Scientist: The target is Mini-ribonuclease 3 from Bacillota: MEKSVNLEKNLNDIKDRITKTYSNAQAIAMNPLALAYIGDGIYSDLIRKYLLGCGHQDVNLMTKTSINYVRASAQAQVIRVLLPELTETETRMFKRGRNTASQVPKNAAPADYRYATGFETLIGYLYLCGDLERMHELIVKSIDIINTHTS

The starting minibinder is: SNEDLAVEFGKKAMALQGKYEIKLAKAKKAGDKKEIMKLYREFARELRALARKYQAMLEDGPDKPKYKKKIKRIAHKRLAIMVDLVLKLEDELD

Structure prediction before any mutation:
Amino acid sequence: MEKSVNLEKNLNDIKDRITKTYSNAQAIAMNPLALAYIGDGIYSDLIRKYLLGCGHQDVNLMTKTSINYVRASAQAQVIRVLLPELTETETRMFKRGRNTASQVPKNAAPADYRYATGFETLIGYLYLCGDLERMHELIVKSIDIINTHTS
Amino acid sequence: SNEDLAVEFGKKAMALQGKYEIKLAKAKKAGDKKEIMKLYREFARELRALARKYQAMLEDGPDKPKYKKKIKRIAHKRLAIMVDLVLKLEDELD
């Protein structure tokens, strides 16, 4: 009985950790690099899903095509166009991720790398606080922006 | 021609950018960070409205999709230049 209860509590704890939605205040307070870590994964997943929905079935080509969306220069281009549409909170989250990316040598770090980290921080923030409708809206616009600049 | 419309849009977009660069310089001198971001959002709204106006003026034909895209690319270029300026000005005030 006690061993069986301890196993169930452990599995429920794991489930809670992977399904938890954080309050807005909790998500804002998180380490921006941790938010970017999450945002990188979520954005990459949705880009792959988008390409599958376009009729792609060759995984090598899908991987190659996805780079056009997930590379730092593409994410930096996206945020440069999207920034005026961001709320004050969203702008602050972008800036925190951009500014925290200073671990790359400052005199060698390209602006695109820092902007991309800020973009991923913003996506991670929206995802973790459960604002999925807004997150999807921004990612849809991101894809449209990149598609405008690819022939 | 649609080419002439795209060129005219580019000229007007650059003029709009110049108007806002002057306003941004004044806001920076006053140390007003909130005004800097407000001006940028105003610029973006006006630029996008101007782009939509010129896209609506394009003549139907095989080159219309090409010039709709070109107007959008020009607008994206102006936005990107202004974002870099706005963020630089804010960083200088911190």

Colleague: All the structures and binding effects we discuss are computed, and none is measured.

Scientist: What does V83R do in the binder's third helix?

Colleague: Predicted affinity falls sharply. Binder Val83 rests against target Arg80 and Leu83, and with arginine there is no reliable bound arrangement. A long, positive side chain probably fits poorly in a snug site beside another arginine. The starting sequence remains the working design.

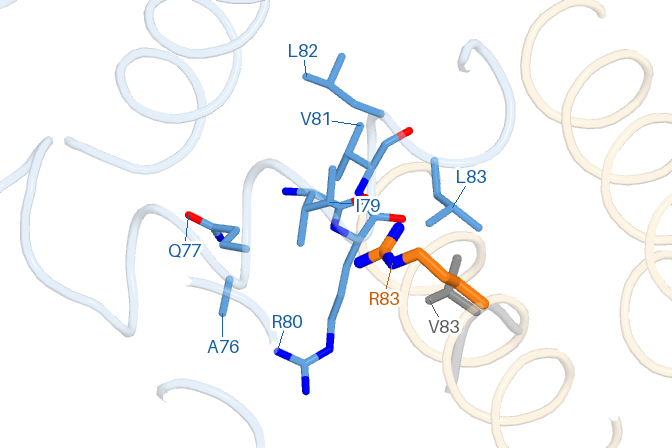
V83R overlaid on the earlier pose near target Arg80 and Leu83, with the old side chain gray, the new one orange and target residues blue. The close-ups each come from a single predicted structure, whose polar contacts are dashed; the text goes by what most predictions agree on, which may be fewer bonds.

Scientist: And A44T, in the second helix?

Colleague: Predicted affinity is essentially unchanged. Either side chain sits against target Pro84, so there seems to be room for a little extra bulk. Elsewhere, binder Leu87 gains contact with target Leu83, while binder Arg41 loses its hydrogen bond to target Thr91. Ala44 stays.

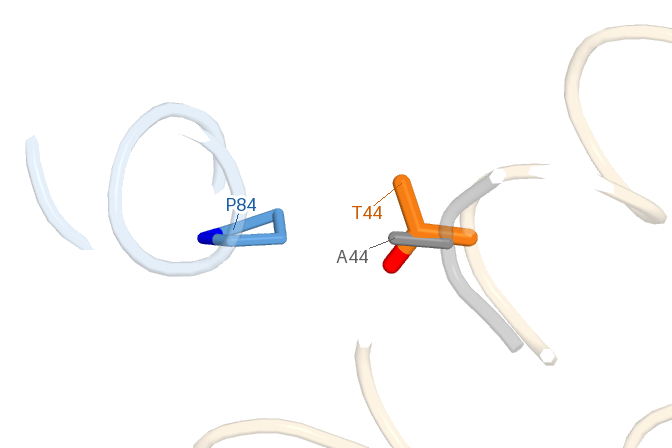
A44T beside target Pro84.

Scientist: What about H76K with E90V, both in the third helix?

Colleague: Predicted affinity is far lower, so neither is kept. Binder His76 nestles among target Val81, Ile145, Thr148 and His149, hydrogen-bonding to that histidine, and binder Glu90 forms a salt bridge with target Lys95. The candidate cannot be placed with confidence. Flexible lysine may be a poor substitute for the ring, and valine cannot pair with a charge, but the effects are not separated.

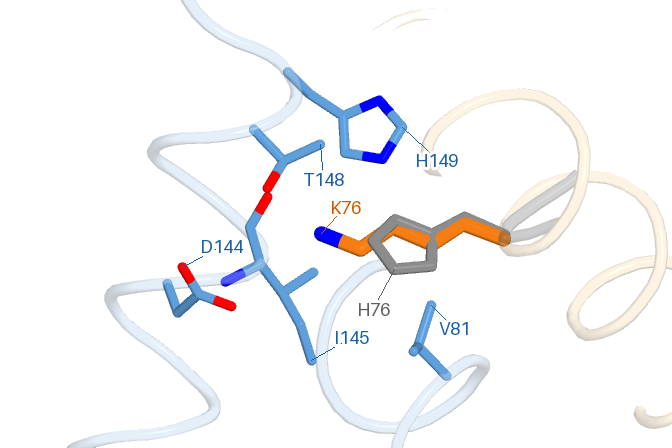
H76K overlaid on the earlier pose among target Val81, Ile145, Thr148 and His149.

Scientist: Suppose we combine L87I and E90R, toward that helix's end.

Colleague: Predicted affinity falls a long way, and both are dropped. In the working design, Leu87 lies against target Tyr115 and Glu90 pairs with target Lys95. The candidate's contacts are uncertain. Reversing the charge could repel that lysine, while isoleucine's branching near the backbone could alter the packing.

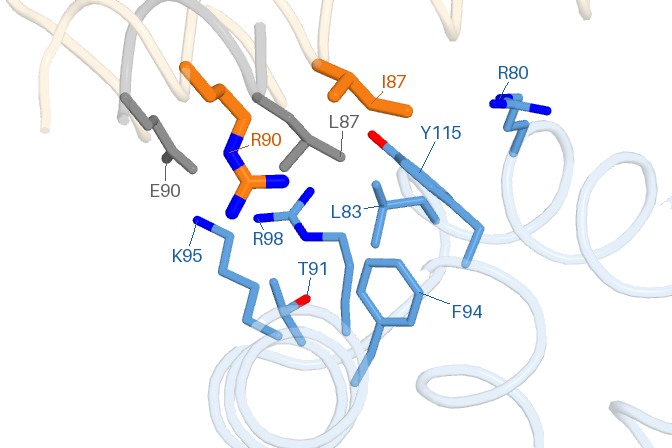
L87I and E90R near target Lys95, Arg98 and Tyr115.

Scientist: How do L79R, E90Y and D91Y fare together in the same helix?

Colleague: This candidate has much lower predicted affinity and is set aside. Binder Leu79 only grazes target Arg80, Val81 and Pro84, while binder Glu90 and Asp91 form salt bridges with target Lys95 and Arg98, respectively. No dependable complex emerges after the edits. Tyrosines would give up those charge pairs, and the new arginine might repel target Arg80.

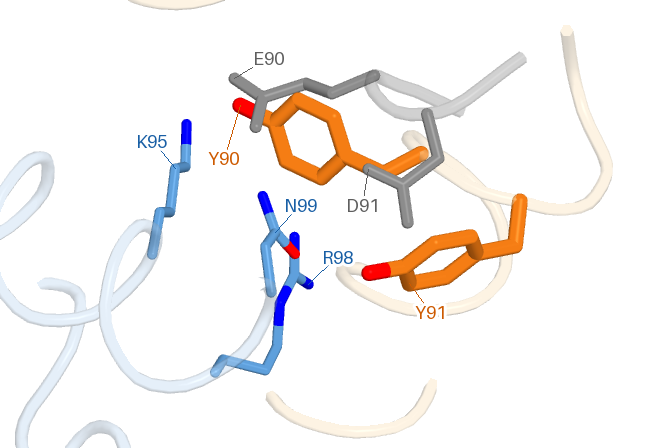
E90Y and D91Y overlaid on the earlier pose near target Lys95 and Arg98.

Scientist: What does L87E do alone?

Colleague: Predicted affinity falls. Like the leucine, Glu87 contacts target Tyr115, and it adds a hydrogen bond there, plus packing and a salt bridge with target Arg98. However, binder Asp91 loses its own bridge to that arginine. The edit seems to trade one charge pair for another while sacrificing a hydrophobic side chain, so Leu87 stays.

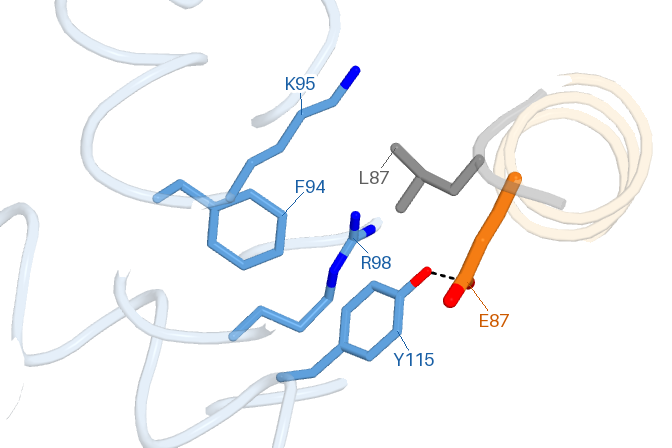
L87E beside target Arg98 and Tyr115.

Scientist: And K68A, earlier in the third helix?

Colleague: Predicted affinity rises, and this becomes the working design. Neither lysine nor alanine makes lasting contact with the target here, although binder Leu87 now also reaches target Leu83. The local contacts don't explain the gain. Alanine might stabilize the helix or ease repulsion in this lysine-rich stretch.

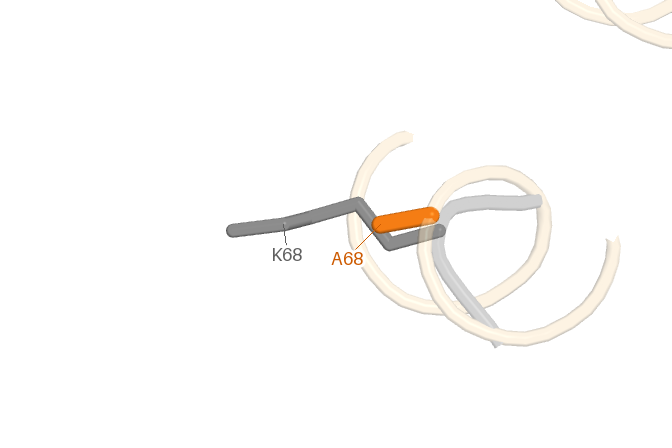
K68A, with no target residue close enough to be drawn.

Scientist: On that background, what about R41T in the second helix, with L79K and L87Q?

Colleague: Predicted affinity falls steeply, so none carries forward. Beforehand, binder Arg41 and Leu79 only brush the surface around target Pro84, whereas binder Leu87 packs against target Leu83 and Tyr115. Afterward, the binder has no convincing placement. Polar glutamine may suit that hydrophobic patch poorly, though any of the edits could contribute.

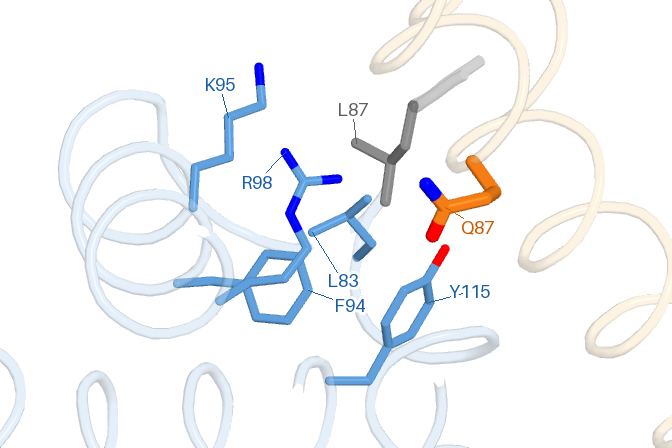
L87Q overlaid on the earlier pose near target Leu83, Phe94 and Tyr115.

Scientist: What happens with R41E, K69H and D91N?

Colleague: Predicted affinity is far lower, and the working design stands. Its Arg41 touches the target only lightly, but its Lys69, in the third helix, meets target Thr148 and hydrogen-bonds to the backbone of target Thr150. Its Asp91 pairs with target Arg98. The new contacts cannot be assigned reliably. Histidine may lack lysine's reach, and asparagine lacks aspartate's charge.

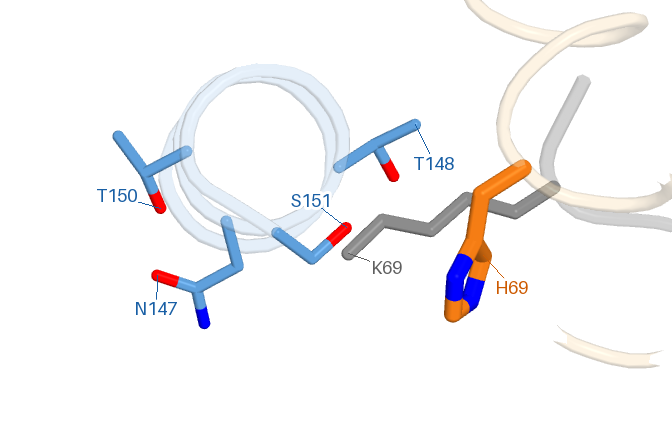
K69H near target Thr148 and Thr150.

Scientist: How about K69L with L79I?

Colleague: Predicted affinity is higher, and both edits enter the working design. Binder Leu69 retains contact with target Thr148 but loses the backbone hydrogen bond. Binder Ile79 settles against target Val81 and Pro84, which leucine only skimmed. Binder Arg41 also gains packing on target Pro84, while binder Lys72 and Arg73 gain hydrogen bonds to target Thr148 and the Ser151 backbone, respectively.

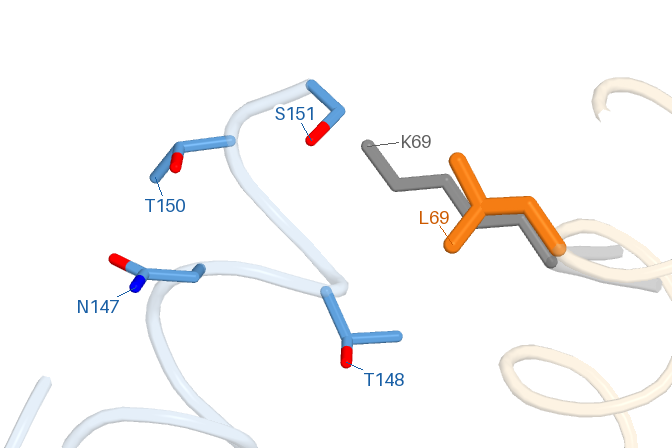
K69L near target Thr148, Thr150 and Ser151.

Scientist: What if I79L restores the leucine, leaving Leu69 in place?

Colleague: Predicted affinity falls. Packing against target Val81 and Pro84 gives way to glancing contact with target Arg80 and Val81. This isolates binder position 79, and since the side chains are isomers, isoleucine's advantage probably comes from shape. Ile79 stays.

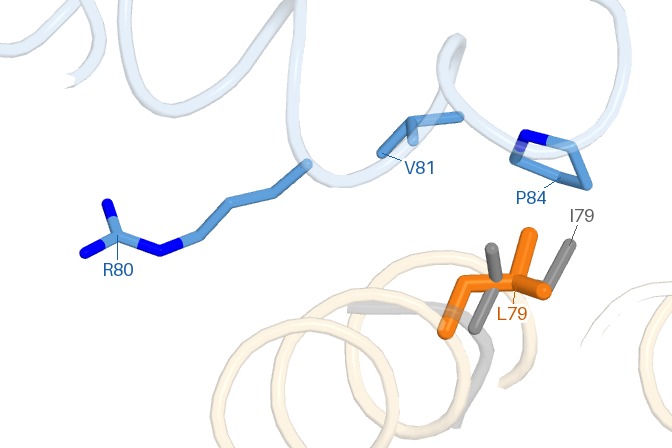
I79L beside target Arg80, Val81 and Pro84.

Scientist: And R73K, in the third helix?

Colleague: Predicted affinity holds about level. Binder Arg73 touches target His149 and hydrogen-bonds to the backbone at target Thr148 and Ser151. Lysine lies against target Thr148 and His149 without those bonds, suggesting that they add little overall. The working design keeps Arg73.

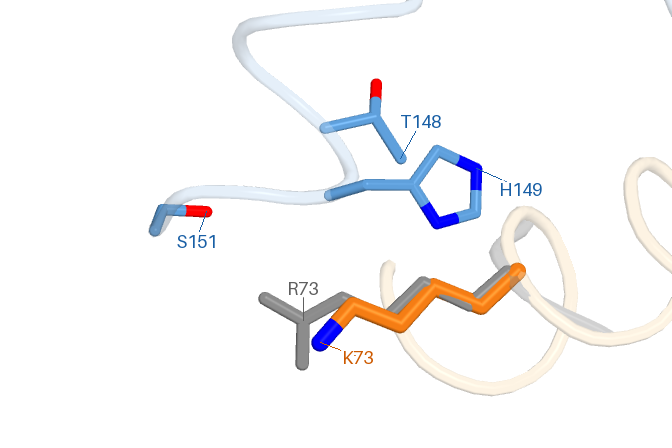
R73K near target Thr148, His149 and Ser151.

Scientist: What comes of Y40N in the second helix, together with L69K and R73Q?

Colleague: Predicted affinity rises, and all three carry forward. Binder Tyr40 packed against target Leu83 and Pro84, which the smaller asparagine hardly reaches. Binder Lys69 recovers its hydrogen bond to the target Thr150 backbone. Binder Gln73 contacts target Thr148 and His149, keeping the backbone bond to Thr148 but not to Ser151. Binder Arg41 and Lys72 lose their hydrogen bonds to target Thr91 and Thr148. The restored lysine bond may help, but no single edit can take the credit.

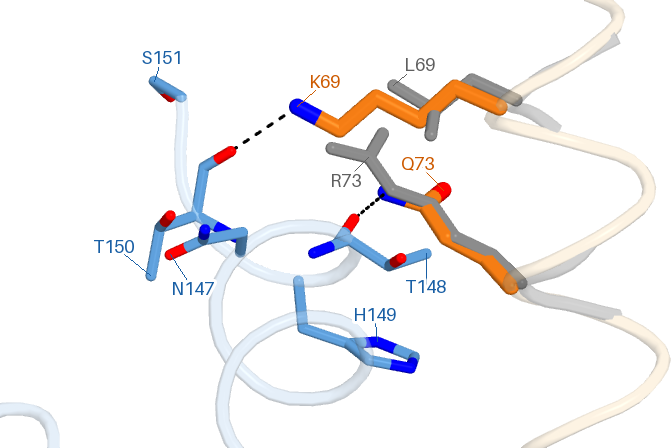
R73Q and L69K near target Thr148, His149 and Thr150.

Scientist: What about M37F in the second helix and A80M in the third?

Colleague: Predicted affinity is much lower, so both are discarded. Binder Met37 only skirts target Leu83, Thr91 and Lys95, while binder Ala80 sits directly against target Arg80. The candidate has no trustworthy binding geometry. Both edits add bulk, so crowding is plausible at either site.

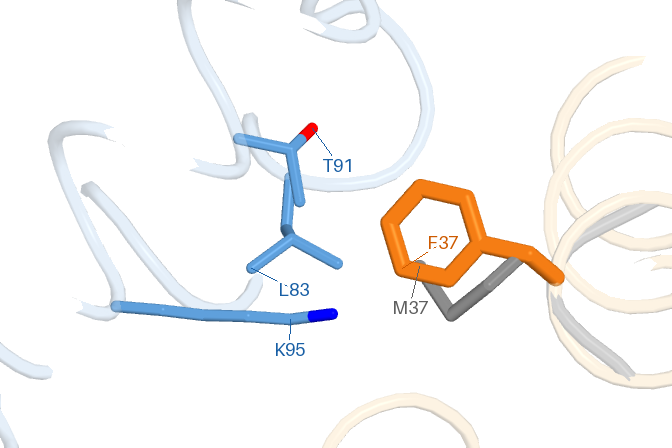
M37F overlaid on the earlier pose near target Leu83, Thr91 and Lys95.

Scientist: And K69T with K72H?

Colleague: Predicted affinity falls heavily, and the lysines stay. Binder position 69 loses its hydrogen bond to the target Thr150 backbone, and position 72 loses its salt bridge with target Asp144. Both replacements merely brush target Thr148, where the lysines packed. Lost reach and lost positive charge are likely causes.

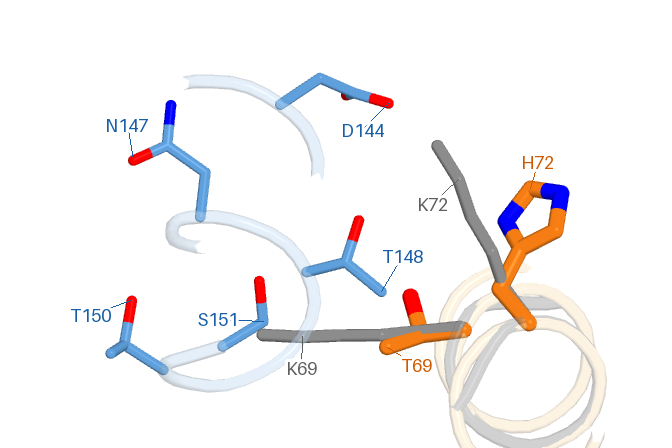
K69T and K72H near target Asp144, Thr148 and Thr150.

Scientist: Which design comes out best overall?

Colleague: The one carrying Y40N, K68A, R73Q and L79I, whose predicted affinity is far higher than the starting design's: SNEDLAVEFGKKAMALQGKYEIKLAKAKKAGDKKEIMKLNREFARELRALARKYQAMLEDGPDKPKYAKKIKQIAHKRIAIMVDLVLKLEDELD

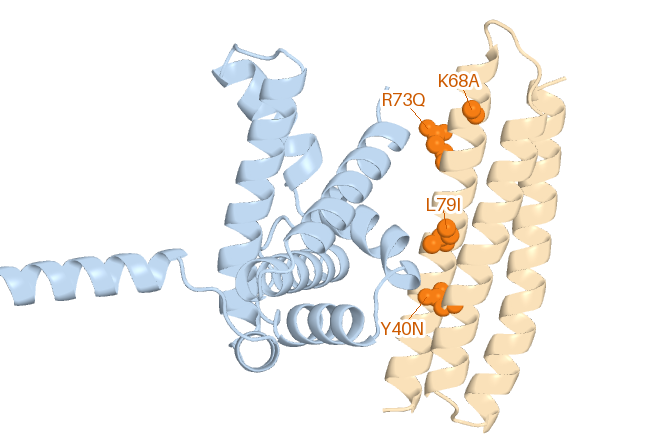
The final complex, with the target pale blue, the binder pale orange and the side chains changed by Y40N, K68A, R73Q and L79I as orange spheres.

Scientist: So what does this target want from a binder?

Colleague: The predictions favor a close-fitting center flanked by complementary charges, mostly along the binder's third helix. Binder Ile79, Ala80, Val83 and Leu87 supply nonpolar packing across target Arg80, Val81, Leu83, Pro84 and Tyr115, with binder His76 fitting between target Val81 and His149. From the second helix, Arg41 and a small residue at 44 meet target Pro84, and Arg48 pairs with target Glu85.

At one end, acidic binder Asp84, Glu90 and Asp91 face target Arg80, Lys95 and Arg98. At the other, the long binder Lys69 and Lys72 reach the target Thr150 backbone and Asp144. Support for binder Arg48 and Asp84 comes from modelled contacts alone. Binder position 73 appears tolerant of different long polar side chains, and alanine is favored over lysine at 68.

The predictions argue against arginine at binder position 83, glutamate at 87 and leucine in place of isoleucine at 79. More tentatively, since those edits come in groups, they discourage replacing His76, enlarging positions 37 and 80, or removing the flanking charge pairs.